# Designing a minibinder against mitochondrial thioredoxin

The target is mitochondrial thioredoxin from Boreoeutheria.

Target sequence: MAQRLLLGRFLTSVISRKPPQGVWASLTSKTLQTPQYNAGGLTVMPSPARTVHTTRVCLTTFNVQDGPDFQDRVVNSETPVVVDFHAQWCGPCKILGPRLEKMVAKQHGKVVMAKVDIDDHTDLAIEYEVSAVPTVLAIKNGDVVDKFVGIKDEDQLEAFLKKLIG

Starting binder sequence: NTIELEPFTHDGRLYIEVRIRRDDKPEYEYFYFIPPKDEDSKEKRDYYLEKARELAEEILKNQ

All structures and binding effects described here are computed, not measured.

## The third strand and the loops

The K25R mutant is predicted to bind no differently from the starting design, which remains the baseline. The binder's pose shifts, but neither lysine nor arginine at this loop position keeps contact with the target.

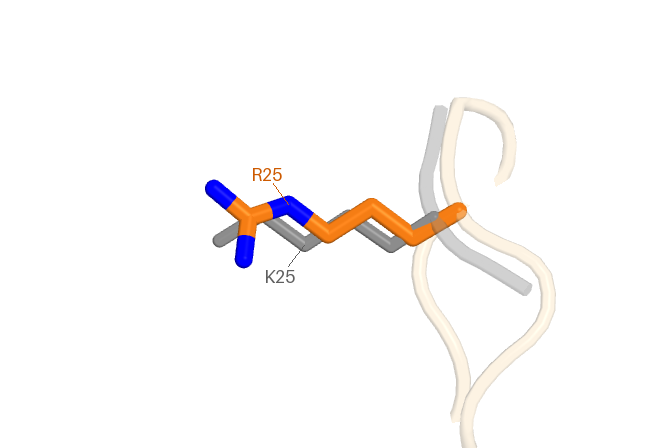
K25R, with the old binder laid onto the new pose and no target residue near enough to draw; close-ups show old side chains in gray, new ones in orange and target residues in blue. Here and below, any dashes link polar atoms that lie close in one sampled model; the description keeps to bonds found in a majority of the models.

Against the baseline, Y30P+E43R is predicted to bind more tightly, and it becomes the new baseline. Pro30, in the binder's third strand, rests against target Pro92 just as Tyr30 does, while helix position 43 stays clear of the target. The contacts do not explain the gain, and neither substitution can be credited alone.

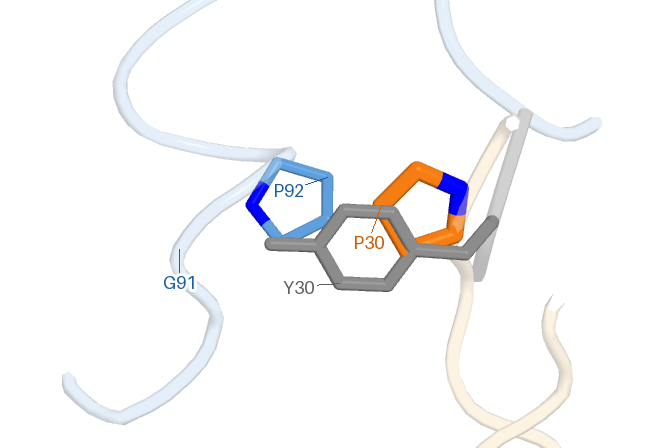
Y30P beside target Gly91 and Pro92.

For predicted binding, F33I+I34V is detrimental. The binder's Phe33 lies against target Ser131, whereas Ile33 only grazes Ser131 and Ala132. In the following loop, Val34 trades target Ser131 and Ala132 packing for Trp89, retaining Ile118, Val133 and a backbone hydrogen bond to Ser131. Binder Phe31 also loses target Ala132, although binder Leu55 gains Val149.

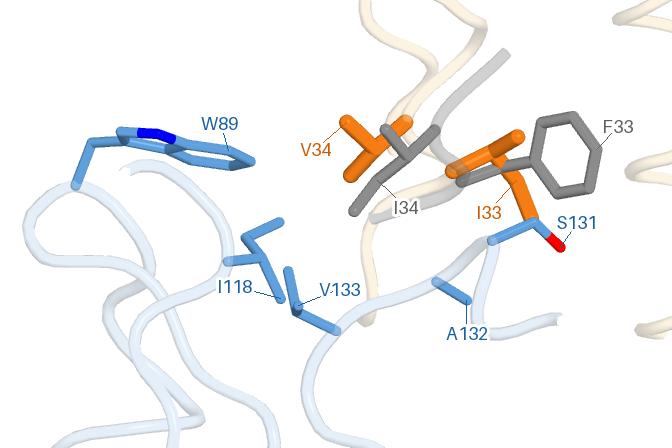
F33I+I34V with target Trp89, Ile118, Ser131, Ala132 and Val133.

The I34V mutant is expected to bind about as well as the baseline, which stands. The shorter side chain no longer reaches target Val133 but preserves the Ile118, Ser131 and Ala132 contacts and the backbone bond. This suggests that the preceding loss comes from F33I, alone or in combination.

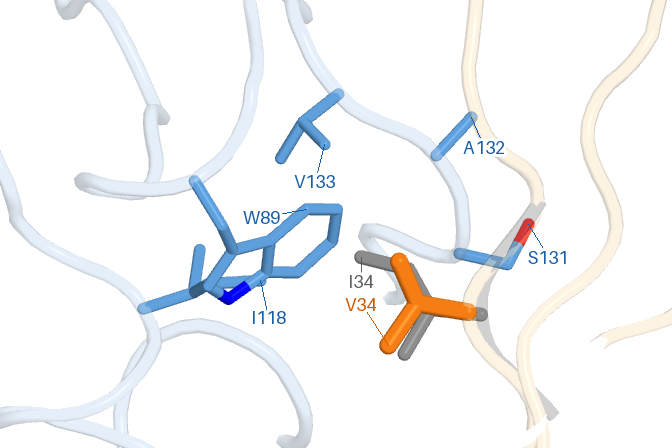
I34V among target Ile118, Ser131, Ala132 and Val133.

Set against the baseline, E39P is predicted to bind much the same and is not kept. Proline removes a charge and restricts the backbone, but this binder loop residue has no lasting contact with the target in either form.

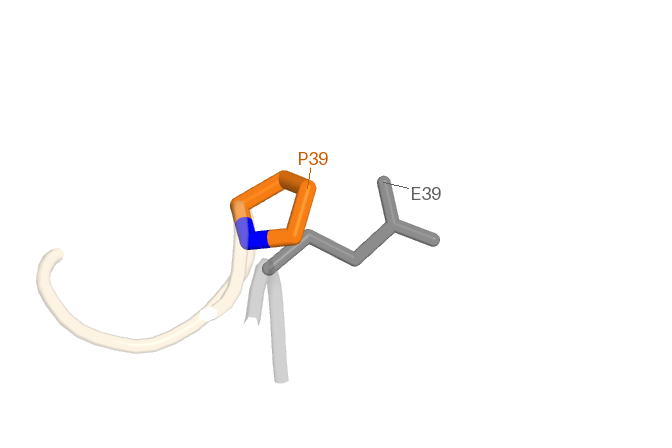
E39P, with no target residue near enough to draw.

In the model, I34T is detrimental to binding. Thr34 keeps the backbone bond and adds another hydrogen bond to the backbone of target Ser131, but packs only against Ile118. Binder Arg13 gains a salt bridge to target Asp119, while binder Tyr32 loses its packing with Val133. Since similarly sized valine is tolerated, the likely problem is polarity in a hydrophobic site.

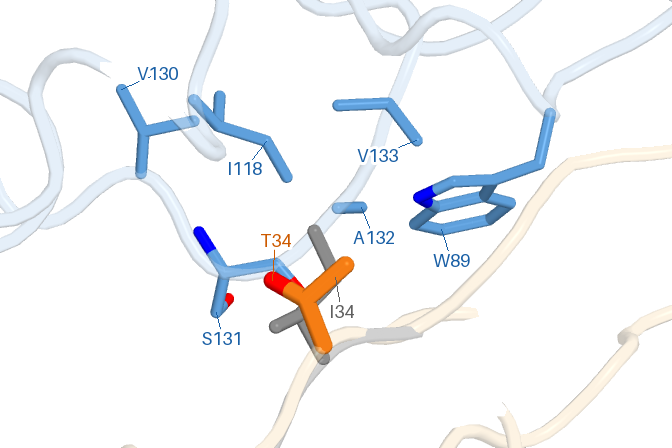
I34T among target Ile118, Ser131, Ala132 and Val133.

The H10R+P30R mutant is predicted to bind more strongly and takes over as the baseline. Arg10, in the binder's first strand, lies against target Trp89 as histidine does, and Arg30 inherits the contact with target Pro92. Arginine can stack on an indole ring, and replacing proline restores a strand's backbone NH. Either might help, but the contacts show no gain, and binder Tyr32 even loses its packing against target Val133.

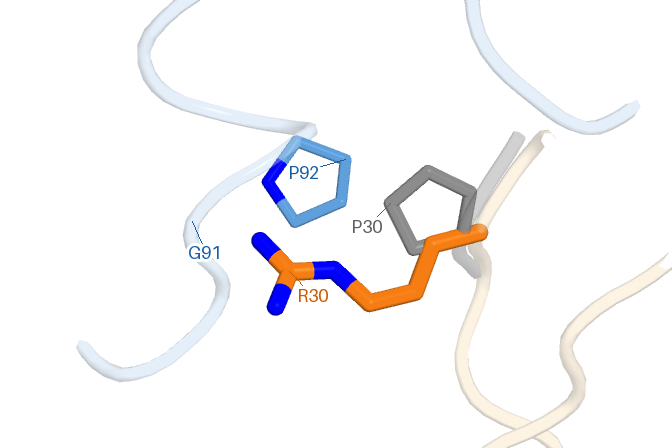
P30R beside target Gly91 and Pro92.

## The surface around target Val149

Compared with the baseline, L55F is computed to bind more tightly, and it is carried forward. Leu55, on the binder's helix, merely brushes target Ala132; the larger phenylalanine settles against both Ala132 and Val149, probably filling out a hydrophobic patch. Elsewhere, binder Phe8 gains target Trp89, binder Tyr32 regains Val133, and binder Gln63 meets Phe148.

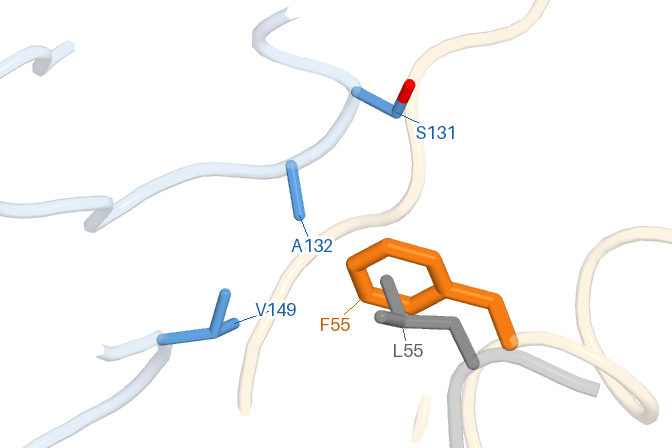
L55F with target Ser131, Ala132 and Val149.

For predicted binding, F31E is severely detrimental. Phe31, in the binder's third strand, covers the same target Ala132 and Val149. With glutamate there, no reliable bound arrangement emerges, plausibly because a charged group is costly to bury against these nonpolar side chains.

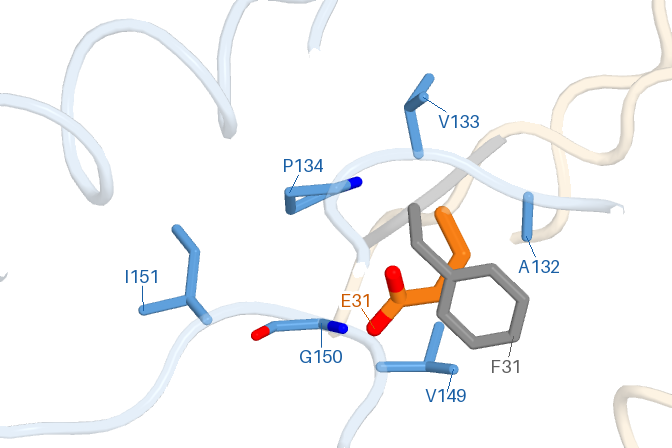
F31E near target Ala132, Val133, Pro134 and Val149.

The R13K+Q63F mutant is expected to bind far more weakly. The binder's terminal Gln63 lies against target Phe148 and hydrogen-bonds to the backbone of Val149. A phenylalanine side chain cannot form that bond, and it only skims target Lys152. In the second strand, Lys13 gives up Arg13's faint contact with target Thr122. The larger contact loss is at position 63, though both may contribute.

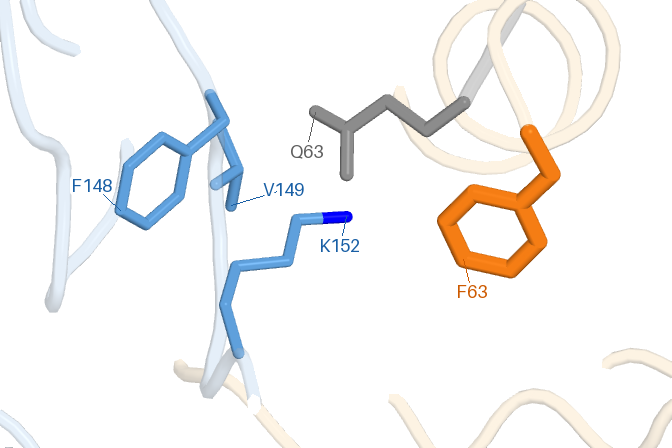
Q63F near target Phe148, Val149 and Lys152.

## Around target Trp89, Pro92 and Ile118

Relative to the baseline, Y32M+F33H is predicted to bind much more weakly. Binder Met32 retains tyrosine's contacts with target Trp89, Cys90, Pro92 and Val133, including the backbone bond to Val133. His33, however, only grazes target Ser131 and Ala132, and binder Ile34 loses Ile118. Touching the same residues need not mean fitting equally well, so either substitution could be responsible.

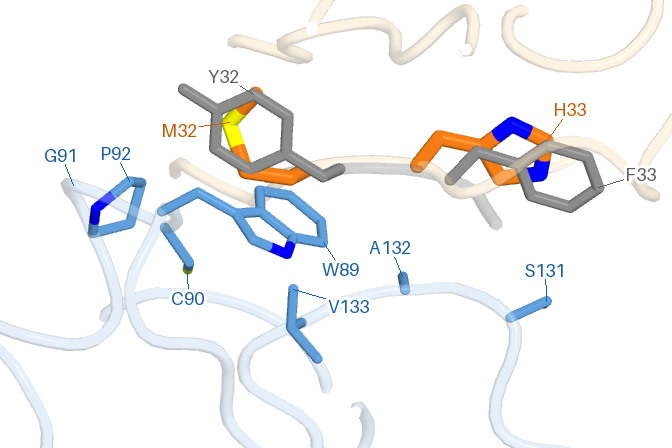
Y32M+F33H with target Trp89, Cys90, Pro92, Ser131 and Val133.

In the model, Y15F+I59S is strongly detrimental to binding. Phe15, in the binder's second strand, still meets target Trp89. On the helix, small, polar Ser59 loses isoleucine's contact with target Val149, and Gln63 lets go of both Phe148 and Val149. Loosening of the helix end is a plausible cause, but the missing tyrosine hydroxyl may also matter.

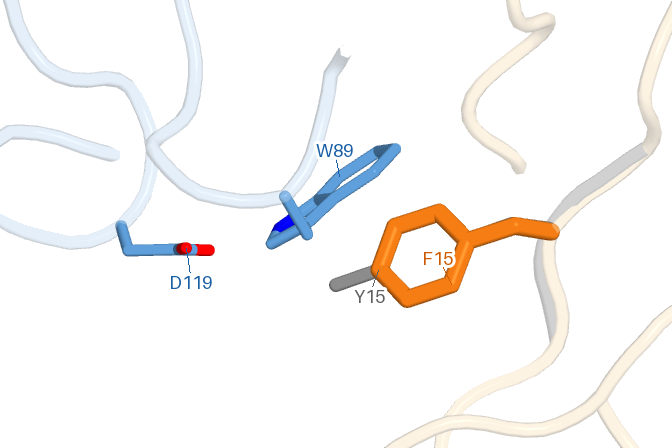
Y15F with target Trp89 and Asp119.

The I34F mutant is predicted to bind about as strongly as the baseline and is not adopted. The ring exchanges target Val133 for Val130, keeping Ile118, Ser131, Ala132 and the backbone bond. Binder Tyr15 gains a hydrogen bond to target Asp119, and binder Lys37 reaches Thr122, without net benefit. The site apparently accepts hydrophobic residues of quite different sizes.

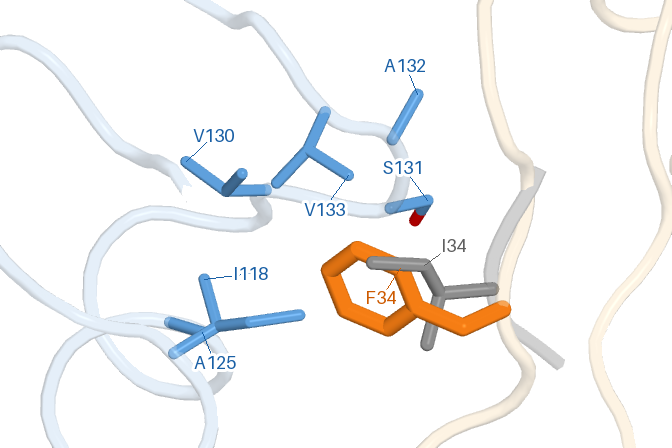
I34F among target Ile118, Val130, Ser131, Ala132 and Val133.

Against the baseline, R13D+R30H is computed to bind more weakly. Binder Asp13 loses the slight contact with target Thr122, while His30 still meets Pro92. The pose shifts, and binder Tyr32 no longer packs against target Val133. Repulsion between Asp13 and target Asp119 is conceivable, but the two substitutions cannot be separated.

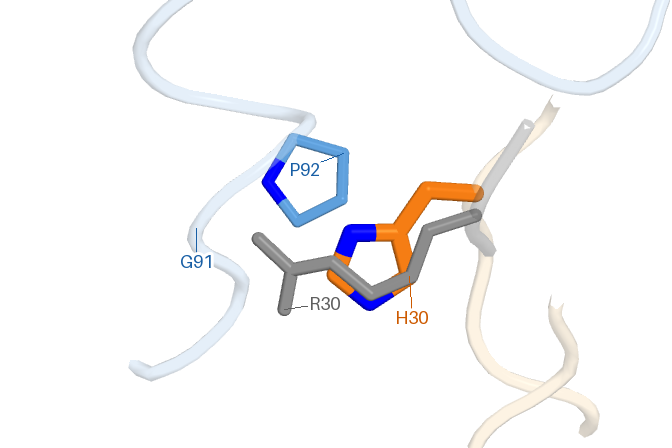
R30H beside target Gly91 and Pro92.

For predicted binding, Y32N+F33N is highly detrimental. Binder Asn32 keeps the backbone bond to target Val133 but packs only against Trp89, and Asn33 just brushes Ser131 and Ala132. Binder Gln63 also loses target Phe148 and Val149. Backbone pairing seems insufficient once small polar groups replace both rings.

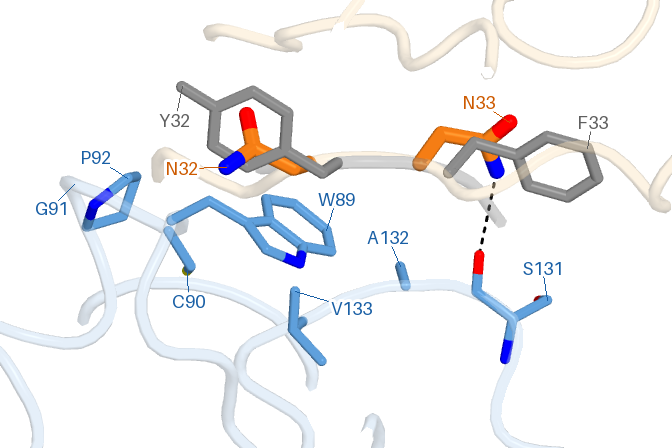
Y32N+F33N with target Trp89, Cys90, Pro92, Ser131 and Val133.

The Y15F+I34Q mutant is expected to bind far more weakly. Binder Phe15 stays against target Trp89, but Phe8 loses that contact. Gln34 retains only the backbone bond to target Ser131. Its lost packing echoes the threonine mutant, although Y15F may share the responsibility.

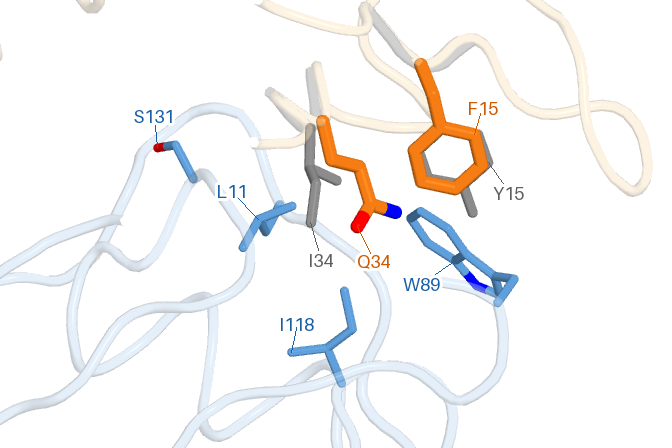
Y15F+I34Q near target Trp89, Ile118 and Ser131, with the old binder laid onto the new pose.

Compared with the baseline, F8Y+Y15F is predicted to bind much more weakly. With a hydroxyl added, the binder's first-strand residue 8 leaves target Trp89. Phe15 remains there, while binder Tyr32 loses its packing with target Val133. Every mutant containing Y15F fares badly, which casts suspicion on it, but it is never tested alone.

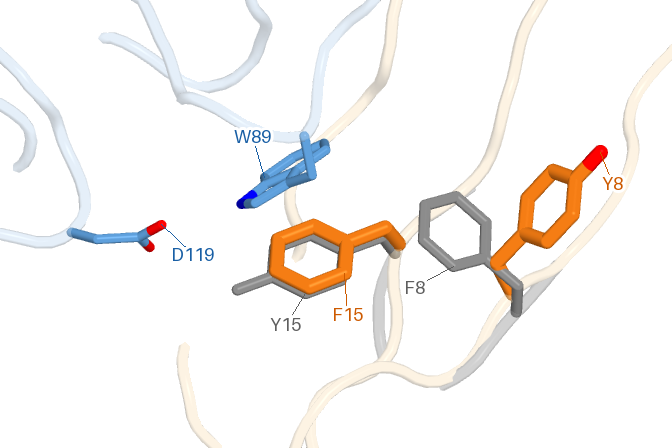
F8Y+Y15F with target Trp89 and Asp119.

## The C-terminal region and position 34

In the model, Q63M is detrimental to binding. Methionine is similar to glutamine in length but lacks its amide, and both the contact with target Phe148 and the bond to the Val149 backbone disappear. Together with the phenylalanine mutant, this suggests that hydrogen bonding holds the binder's terminus in place.

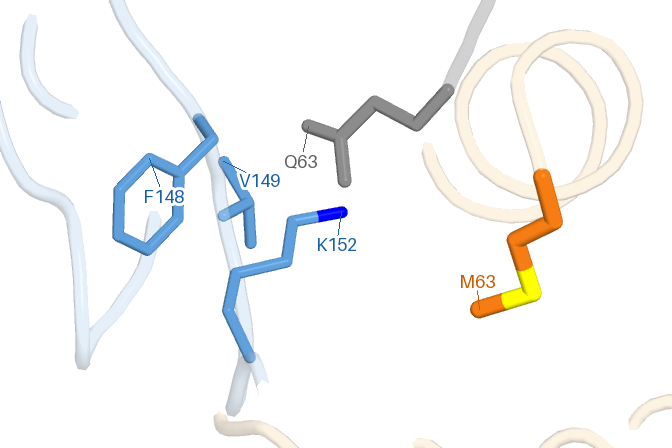
Q63M near target Phe148, Val149 and Lys152.

The I34K+I59R mutant is predicted to bind far more weakly, and no dependable complex is obtained. Binder Ile34 normally nestles against target Ile118 and Val133, and binder Ile59 against Val149. Placing positive charges at both hydrophobic sites probably disrupts the interface, though their separate effects are unknown.

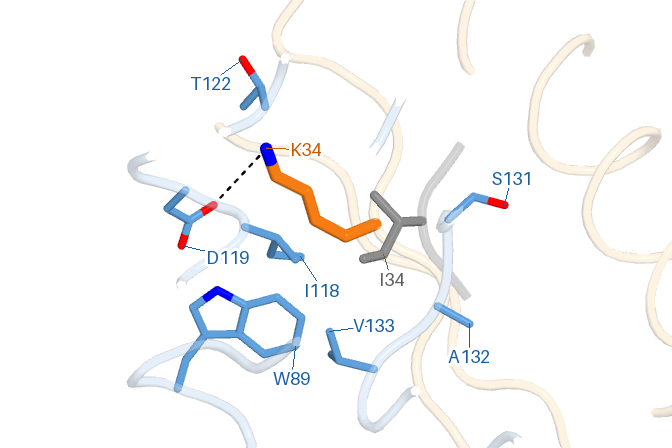
I34K near target Trp89, Ile118, Asp119, Ser131 and Val133.

## What the target wants from a binder

The best design carries H10R, Y30R, E43R and L55F. It is predicted to bind far better than the starting design, with a confidently modelled interface.

Final binder sequence: NTIELEPFTRDGRLYIEVRIRRDDKPEYERFYFIPPKDEDSKRKRDYYLEKAREFAEEILKNQ

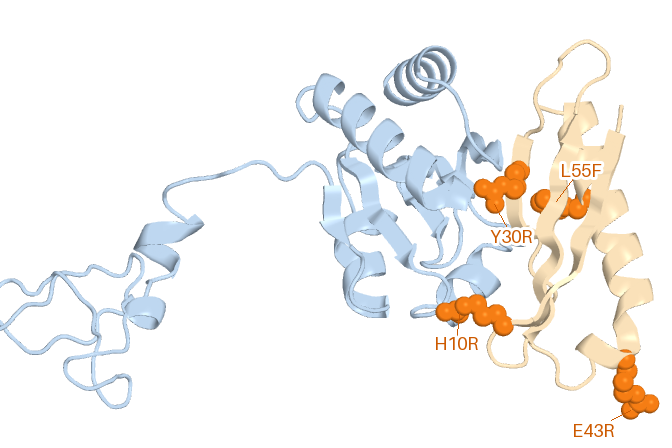
The final complex, with the target in pale blue, the binder in pale orange and side chains that differ from the start as orange spheres.

The predictions favor backbone pairing of binder residues 32 and 34 with target Val133 and Ser131, supported by large side chains. Binder Tyr32 spans target Trp89, Cys90 and Pro92, and binder Phe33 covers Ser131. Position 34 needs a hydrophobic group against target Ile118, with isoleucine, valine and phenylalanine all serving.

At target Ala132 and Val149, the models favor the binder's nonpolar cluster of Phe31, Phe55 and Ile59, with L55F the only substitution shown to help on its own. Beside it, binder Gln63 supplies an amide for the Val149 backbone. Binder Phe8, Arg10 and Tyr15 surround target Trp89, and Arg30 meets Pro92. These are sensible to retain, though the evidence for each comes from paired substitutions.

The predictions argue against a charge at binder position 31, polar residues at 34 and nonpolar replacements for Gln63. Less certainly, they also disfavor polar or charged residues at 59, smaller side chains at 32 and 33, and removal of the Tyr15 hydroxyl.